User: The target is a ComF family protein from the Patescibacteria group: MLNFILDLIFPKFCVGCNKFDTHLCQKCFEKINFYPFPLQPEINACALEKIILMAEYGGVIKKLITALKYQSVRDIGQTLAKMIYYTTNFPRTNVITSVPLHKKRKRQRGFNQATEIAIELSNLTNIPFIQLLKRTKYSKPQAQITDKTQRLSHLENTFTINQSLSQYQSVLIIDDVTTTGTTLNECAKVLKQNGHQKIYGLAVAHGN

The starting design is a 69-residue minibinder: QHDPLVEEFLEERFALQADKRAREAAGDTSEEYEIVSARNEILSSYLYDPIFEGAPLEDLREALRIVRQ

Computed backbone of the complex, before any changes:
């Protein structure tokens, strides 16, 4: 009901070619560089069992992710989750979580892109979404003096557990784009330190 | 863990995509390229429709039969 009214006010255009009445037409969908199932680039991430990569970052997939980031269109999050669901072989874990966004970035955008994708994937799979992580508050280091700055920088850029009473045998962490897997691996380290067992990562796109 | 039929479908679909792109990079405009391109479009539509059009997932076994004949 509400979606029909929103479509009249906020019409959809293909991010690839600007064709009316869709976020992505079939011609542009075919241009996405999906990794040849089941092969993908290898990423070393010691705390993760595996990182699943859907597509190479660039072209059409970059435009889809950018549209989610700046236009705040929930339908694009659902589209990306459906693409993951139908084109990748990820493990059906006990819980789905997402890489958390810093509080300042969340205020600027209104939502966390990885979280929107994760929630929609939760809906498609019936695996519960739980935000297991939060990003620590960034403090501004002064260029004054100390090797303490490096230690505070590590703490400021690391993740911490959200309050949770449950520990899960398996967790899937969603991110929109990864390059080295470092962010996903840091999230996985925190989860393992807090009793979660098998941690998997999934990114919509893999960039250089 | 996909259904084995879904895994077989995805393997065929992405093999056709890779073949099509290799032929395009080589400048192939032959009839064989057109066949590979057409088969790729057929299998791609079985993914596109559920993702973007809200259609139910179609019979993947029939899709594979069509492109393998």
């Amino acid at each position: 009901m509400l979606n029909f009214i929103l479509d009249l006010i906020f019409p959809k255009f293909c991010v690839g070619c600007n064709k009316f009445d869709t976020h992505l037409c079939q011609k542009c969908f075919e241009k996405i560089n999906f990794y040849p199932f089941p092969l993908q680039p290898e990423i070393n991430a010691c705390a993760l069992e595996k990182i699943i990569l859907m597509a190479e970052y660039g072209g059409v997939i970059k435009k889809l992710i950018t549209a989610l980031k700046y236009q705040s269109v929930r339908d694009i999050g659902q589209t990306l989750a459906k693409m993951i669901y139908y084109t990748t072989n990820f493990p059906r874990t006990n819980v789905i979580t997402s890489v958390p966004l810093h509080k300042k970035r969340k205020r600027q955008r209104g939502f966390n892109q990885a979280t929107e994708i994760a929630i929609e994937l939760s809906n498609l799979t019936n695996i519960p979404f739980i935000q297991l992580l939060k990003r620590t508050k960034y403090s501004k280091p002064q260029a004054q003096i100390t090797d303490k700055t490096q230690r505070l920088s590590h703490l400021e850029n690391t993740f911490t557990i959200n309050q949770s009473l449950s520990q899960y045998q398996s967790v899937l962490i969603i991110d929109d784009v990864t390059t080295t897997g470092t962010t996903l691996n840091e999230c996985a380290k925190v989860l393992k330190q807090n009793g979660h067992q098998k941690i998997y990562g999934l990114a919509v796109a893999h960039g250089n | 863990q996909h259904d084995p039929l879904v895994e077989e479908f995805l393997e065929e679909r992405f093999a056709l995509q890779a073949d099509k792109r290799a032929r395009e990079a080589a400048g192939d405009t032959s009839e064989e390229y057109e066949i590979v391109s057409a088969r790729n479009e057929i299998l791609s539509s079985y993914l596109y429709d559920p993702i973007f059009e809200g259609a139910p997932l179609e019979d993947l076994r029939e899709a594979l039969r069509i492109v393998r004949q």

Where does it sit?

Expert: Its first two helices cover a largely hydrophobic target surface that includes Phe29, Pro36, Met83 and Tyr86, with Glu30 and Asn33 nearby. All structures and binding effects here are predictions, not measurements.

User: Binder Ile35, in helix 2, has no stable target contact. What does p.Ile35Thr do to binding?

Expert: It strengthens predicted binding. Thr35 makes no stable contact either, so the interface offers no explanation. This design becomes the parent sequence, the best so far and the base for further changes.

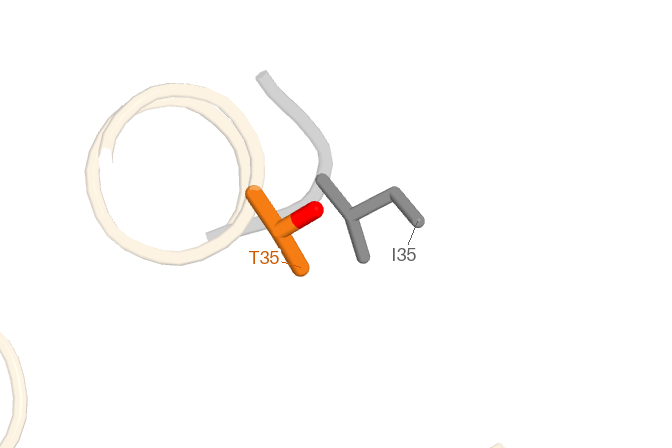
Binder p.Ile35Thr, with no target residue close enough to draw; close-ups show old side chains gray, new ones orange and target residues blue. Each close-up shows one of several predicted models, with close polar atoms joined by dashes; the text counts only contacts that most of the models share.

User: Binder loop residue His2 has no lasting contact, and Glu11 in helix 1 touches target Phe37. Assume p.His2Phe and p.Glu11Ile are introduced. Is binding predicted to drop?

Expert: No, it's predicted to rise sharply. Phe2 meets target Thr87, Thr88 and Asn89, while Ile11 meets Pro36 and Leu39. Burying nonpolar side chains probably helps, though neither change is isolated. Both enter the parent sequence.

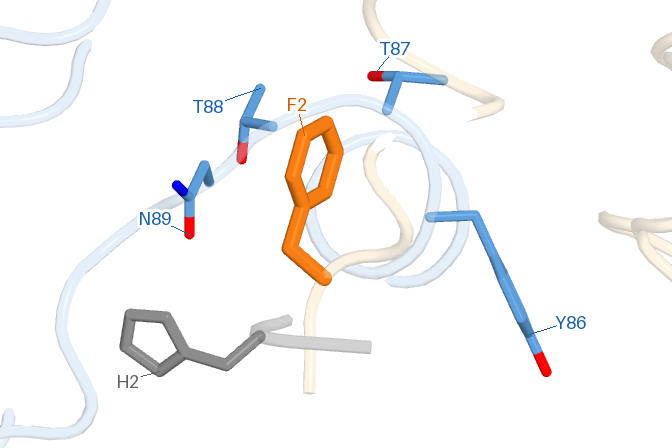
Binder p.His2Phe beside target Thr87, Thr88 and Asn89.

User: Binder Gln1 grazes target Arg92, Glu7 rests on Pro38, and binder Ser37 has no stable contact. True or false: p.Gln1Pro, p.Glu7Asp and p.Ser37Ala together loosen binding.

Expert: True, predicted binding is far weaker. Pro1 reaches target Pro91 and Asp7 hydrogen-bonds to Asn89, but binder Phe2 leaves Thr87 and Thr88, which may outweigh those gains.

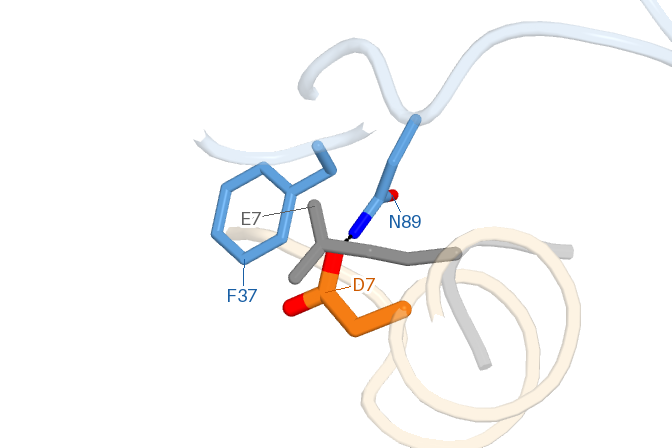
Binder p.Glu7Asp near target Phe37 and Asn89, with the old binder overlaid on the new pose.

User: Binder Ser45, in helix 2, has a backbone hydrogen bond with target Gln26. Does p.Ser45Ala make a better or worse binder?

Expert: A much worse one, by prediction. Ala45 only brushes Gln26, and the pose shifts, moving binder Phe2 toward target Phe90 and Pro91. Alanine has the same backbone, so the effect may be indirect.

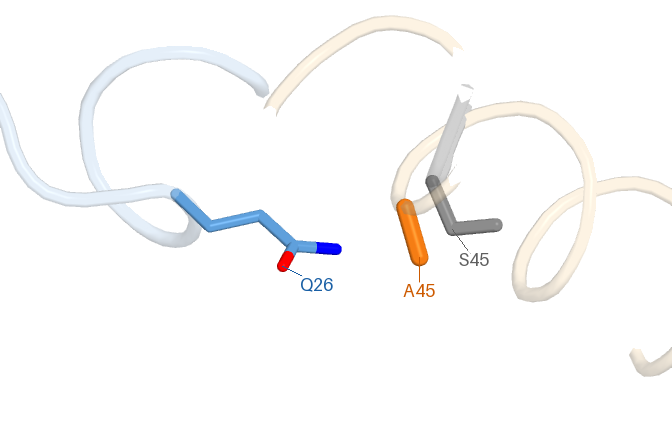
Binder p.Ser45Ala near target Gln26, with the old binder overlaid on the new pose.

User: Binder Ile11 and Phe14 share target Pro36 and Leu39, with Phe14 also touching Tyr35. Binder Leu57, in helix 3, has no stable contact. Do p.Ile11Val, p.Phe14Lys and p.Leu57Val impair binding?

Expert: Yes, severely in the prediction. Val11 and Lys14 keep Pro36 and Leu39, and Val57 reaches target Tyr86, but Tyr35 is lost from position 14. A smaller side chain and a new charge plausibly suit this nonpolar patch poorly.

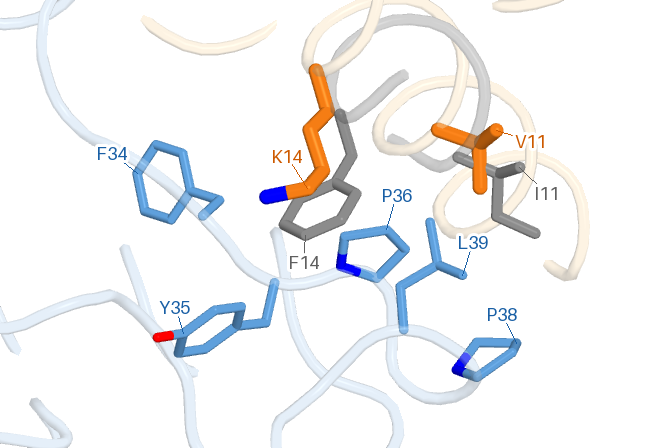
Binder p.Phe14Lys and p.Ile11Val near target Tyr35, Pro36 and Leu39.

User: With binder Gln1 skimming target Arg92 and Glu7 against Pro38, where do just p.Gln1Pro and p.Glu7Asp stand relative to the parent sequence?

Expert: Far behind in predicted binding, so the earlier drop doesn't require p.Ser37Ala. Pro1 still skims Arg92, and Asp7 hydrogen-bonds to the target's Phe37 backbone. Binder Phe2 again loses Thr87, suggesting a disturbed N-terminus.

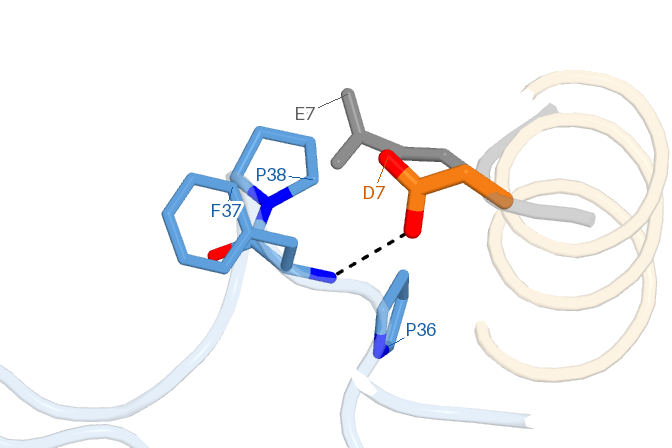
Binder p.Glu7Asp beside target Pro36, Phe37 and Pro38.

User: Binder Phe2 lies along target Thr87, Thr88 and Asn89. What does p.Phe2Leu do?

Expert: It greatly weakens predicted binding. Leu2 keeps those partners and adds a backbone hydrogen bond with Asn89. However, binder Ile11 loses target Leu39 and Phe14 loses Tyr35, so the cost may arise along helix 1.

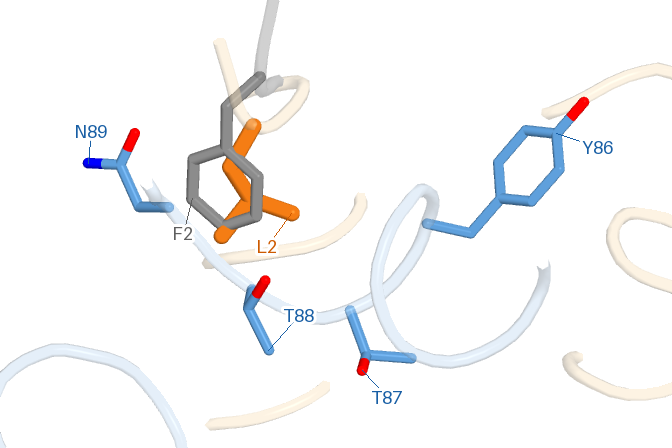
Binder p.Phe2Leu beside target Thr87, Thr88 and Asn89.

User: Binder Glu7 touches target Pro38; in helix 2, Asn40 has no stable contact and Pro50 grazes target Tyr86. With p.Glu7Asp, p.Asn40Val and p.Pro50Phe, is binding predicted to drop?

Expert: No, it's predicted to rise. Val40 meets target Glu30 and Phe50 settles against Tyr86, while Asp7 only brushes Pro36, Phe37 and Pro38. Aromatic packing is a plausible contributor, but no change is isolated. All three join the parent sequence.

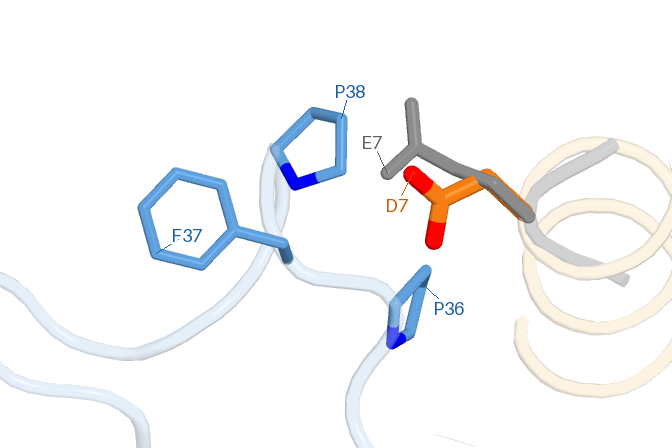
Binder p.Glu7Asp near target Pro36, Phe37 and Pro38.

User: In binder helix 1, Val6 skims target Tyr86 and Thr87, and Arg13 hydrogen-bonds to the backbone of Glu30 and Ile32. True or false: p.Val6Lys with p.Arg13Asn binds less tightly.

Expert: True, according to the prediction. Lys6 hydrogen-bonds to target Asn89 and the Thr88 backbone, but Asn13 has no stable partner. Asparagine is probably too short to replace arginine's bonds.

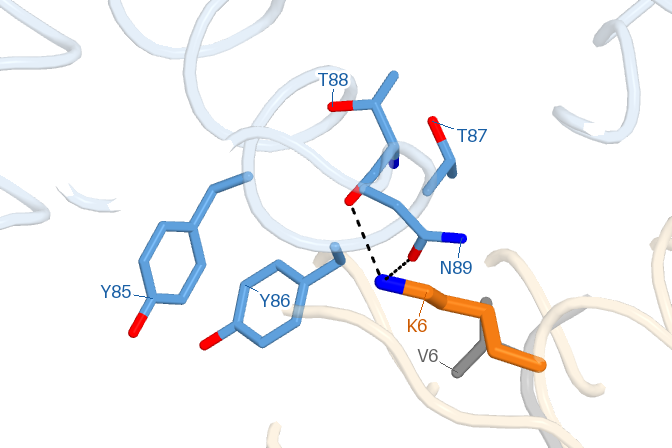
Binder p.Val6Lys near target Thr88 and Asn89.

User: Binder Phe14 covers target Asn33, Tyr35, Pro36 and Leu39. Binder Lys20 forms a salt bridge with target Glu30, which Ser44 also touches. Do p.Phe14His, p.Lys20Met and p.Ser44Met make a better or worse binder?

Expert: A worse one, as modelled. His14 keeps only Leu39, and neutral Met20 loses the salt bridge. Met44 touches target Phe29, Glu30 and Phe34, apparently without compensating.

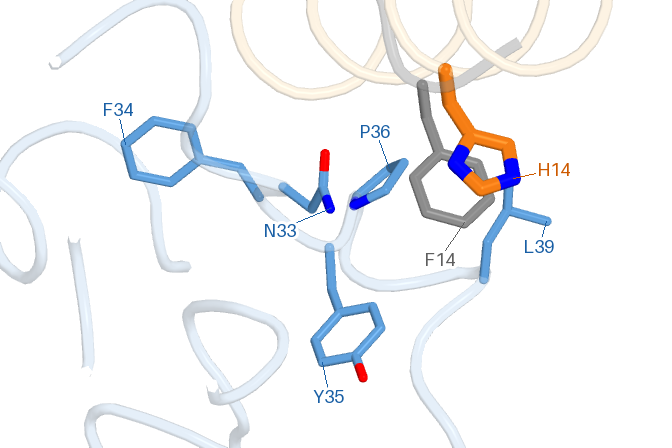
Binder p.Phe14His near target Asn33, Tyr35, Pro36 and Leu39.

User: Binder Phe2 touches target Thr87 through Asn89, Glu41 grazes Glu30, and Phe52 in helix 2 contacts Leu24, Phe29, Thr79, Lys82 and Met83. Do p.Phe2Leu, p.Glu41Ala and p.Phe52Leu impair binding?

Expert: No, predicted binding is about level, and the parent sequence stays. Leu2 keeps its partners, Ala41 grazes Glu30, and Leu52 retains only Thr79 and Lys82. Removing a negative charge near Glu30 might offset losses. Leu2's earlier penalty may also depend on context.

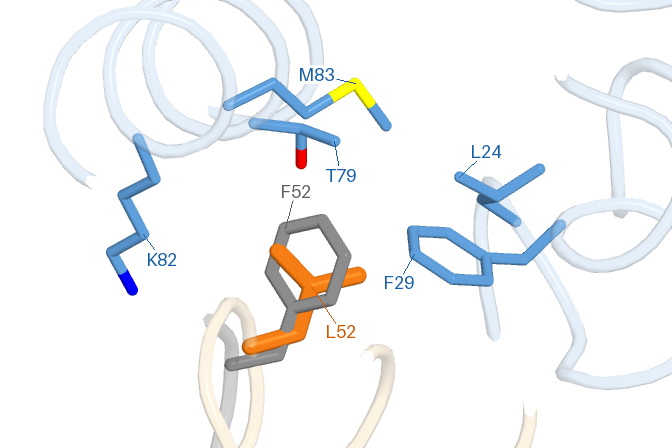
Binder p.Phe52Leu near target Leu24, Phe29, Thr79, Lys82 and Met83.

User: Binder Asp7 brushes target Pro36 through Pro38, Arg13 bonds to the Glu30 and Ile32 backbone, and Leu47 lies against Phe29 and Phe34. Where do p.Asp7Asn, p.Arg13Trp and p.Leu47Phe leave the design?

Expert: Behind the parent sequence in predicted binding. Asn7 has no stable contact. Trp13 trades the hydrogen bonds for target Phe29 and Phe34, while Phe47 touches Phe29, Tyr86 and Thr87. Binder Leu10 and Ile11 lose Pro36, perhaps because the bulkier rings displace helix 1.

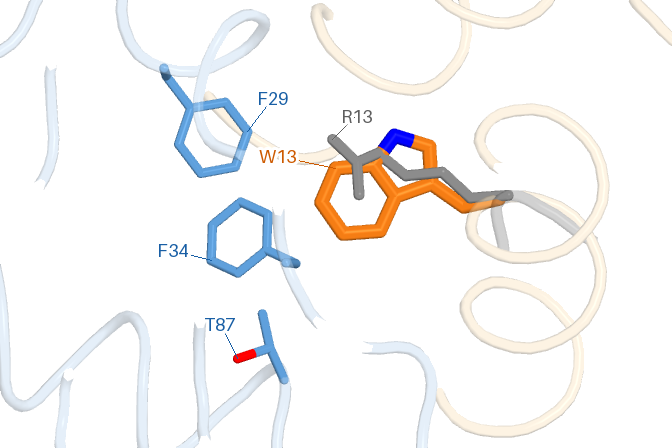
Binder p.Arg13Trp near target Phe29 and Phe34, with the old binder overlaid on the new pose.

User: Binder Leu47 touches target Phe29 and Phe34, and Phe52 occupies the patch around Leu24, Phe29 and Met83. What do p.Leu47Val and p.Phe52Asp do?

Expert: They weaken predicted binding substantially. Val47 keeps only Phe29, and Asp52 merely grazes target Lys82. Shrinking both side chains and placing a carboxylate by a hydrophobic patch probably sacrifices much nonpolar burial.

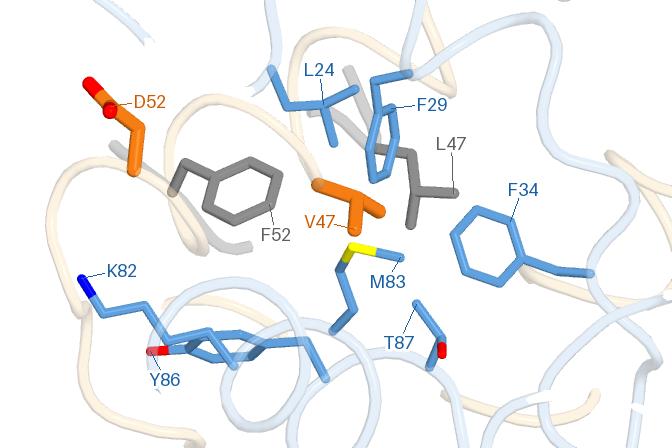
Binder p.Phe52Asp and p.Leu47Val near target Leu24, Phe29, Phe34 and Lys82.

User: Binder Phe2 rests against target Thr87, Thr88 and Asn89. Assume p.Phe2His restores the starting residue. Is binding predicted to drop?

Expert: No, it's predicted to stay roughly level, leaving the parent sequence unchanged. His2 keeps Thr88 and Asn89. Phenylalanine seems dispensable here, hinting that Ile11 mattered more in their joint gain, although the background differs.

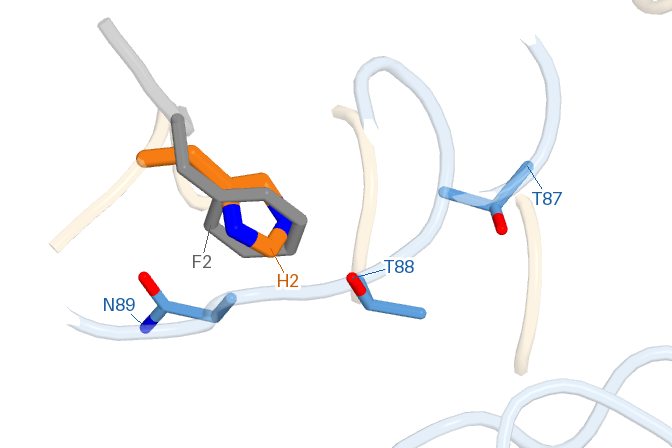
Binder p.Phe2His beside target Thr87, Thr88 and Asn89.

User: Binder Phe14 covers target Asn33, Tyr35, Pro36 and Leu39; Phe50 touches Tyr86; and Ile51 contacts Phe29, Lys82, Met83, Tyr86 and Thr87. True or false: p.Phe14Ile, p.Phe50Leu and p.Ile51Gln loosen binding.

Expert: True, predicted binding falls. Ile14 keeps only Pro36, Leu50 still touches Tyr86, and Gln51 loses Lys82 and Thr87. Reduced coverage and a polar amide among hydrophobic residues are plausible causes.

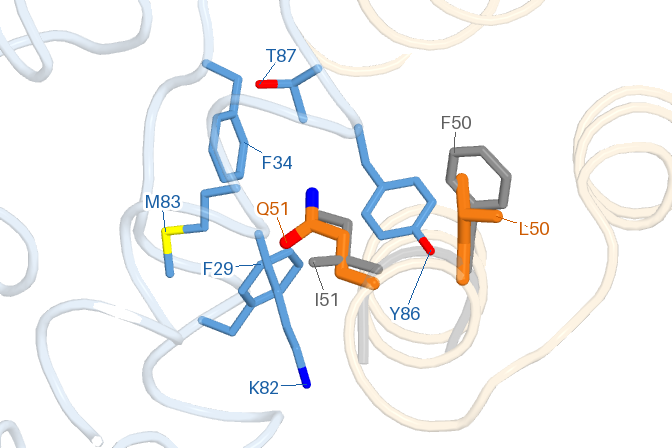
Binder p.Ile51Gln and p.Phe50Leu near target Phe29, Met83 and Tyr86.

User: Which design is best overall?

Expert: The one carrying p.His2Phe, p.Glu7Asp, p.Glu11Ile, p.Ile35Thr, p.Asn40Val and p.Pro50Phe, predicted to bind far better than the start, with a confidently modelled interface: QFDPLVDEFLIERFALQADKRAREAAGDTSEEYETVSARVEILSSYLYDFIFEGAPLEDLREALRIVRQ

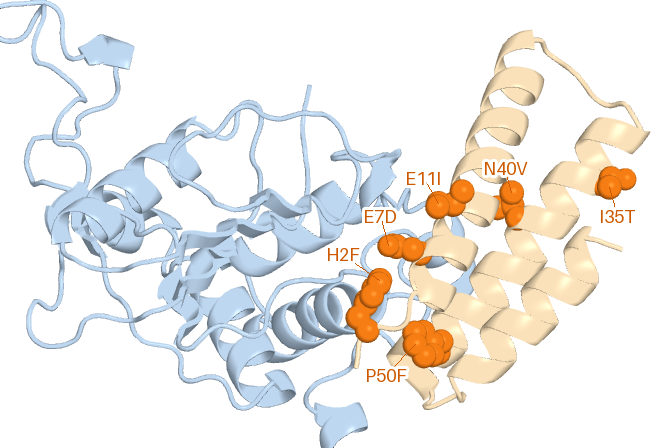
The final complex, with the target pale blue, the binder pale orange and changed side chains as orange spheres.

User: What does this target want from a binder?

Expert: The predictions favor hydrophobic coverage of two patches. In binder helix 1, Leu10, Ile11 and aromatic Phe14 cover the area around target Pro36 and Leu39. In helix 2, Leu47, Tyr48, Phe50, Ile51 and Phe52 cover the surface spanning target Phe29, Met83 and Tyr86.

They also favor long polar side chains: binder Arg13 and Gln17 for the target's Glu30 and Ile32 backbone, Lys20 for Glu30's charge, and Arg21 for Glu56. Binder Ser45 is worth keeping beside target Gln26, and position 2 accepts phenylalanine or histidine.

Designs fare worse in the predictions when they replace binder Arg13 or Phe14, put aspartate at 52 or glutamine at 51, or start with proline. Those changes all come in combinations, so their individual costs remain uncertain.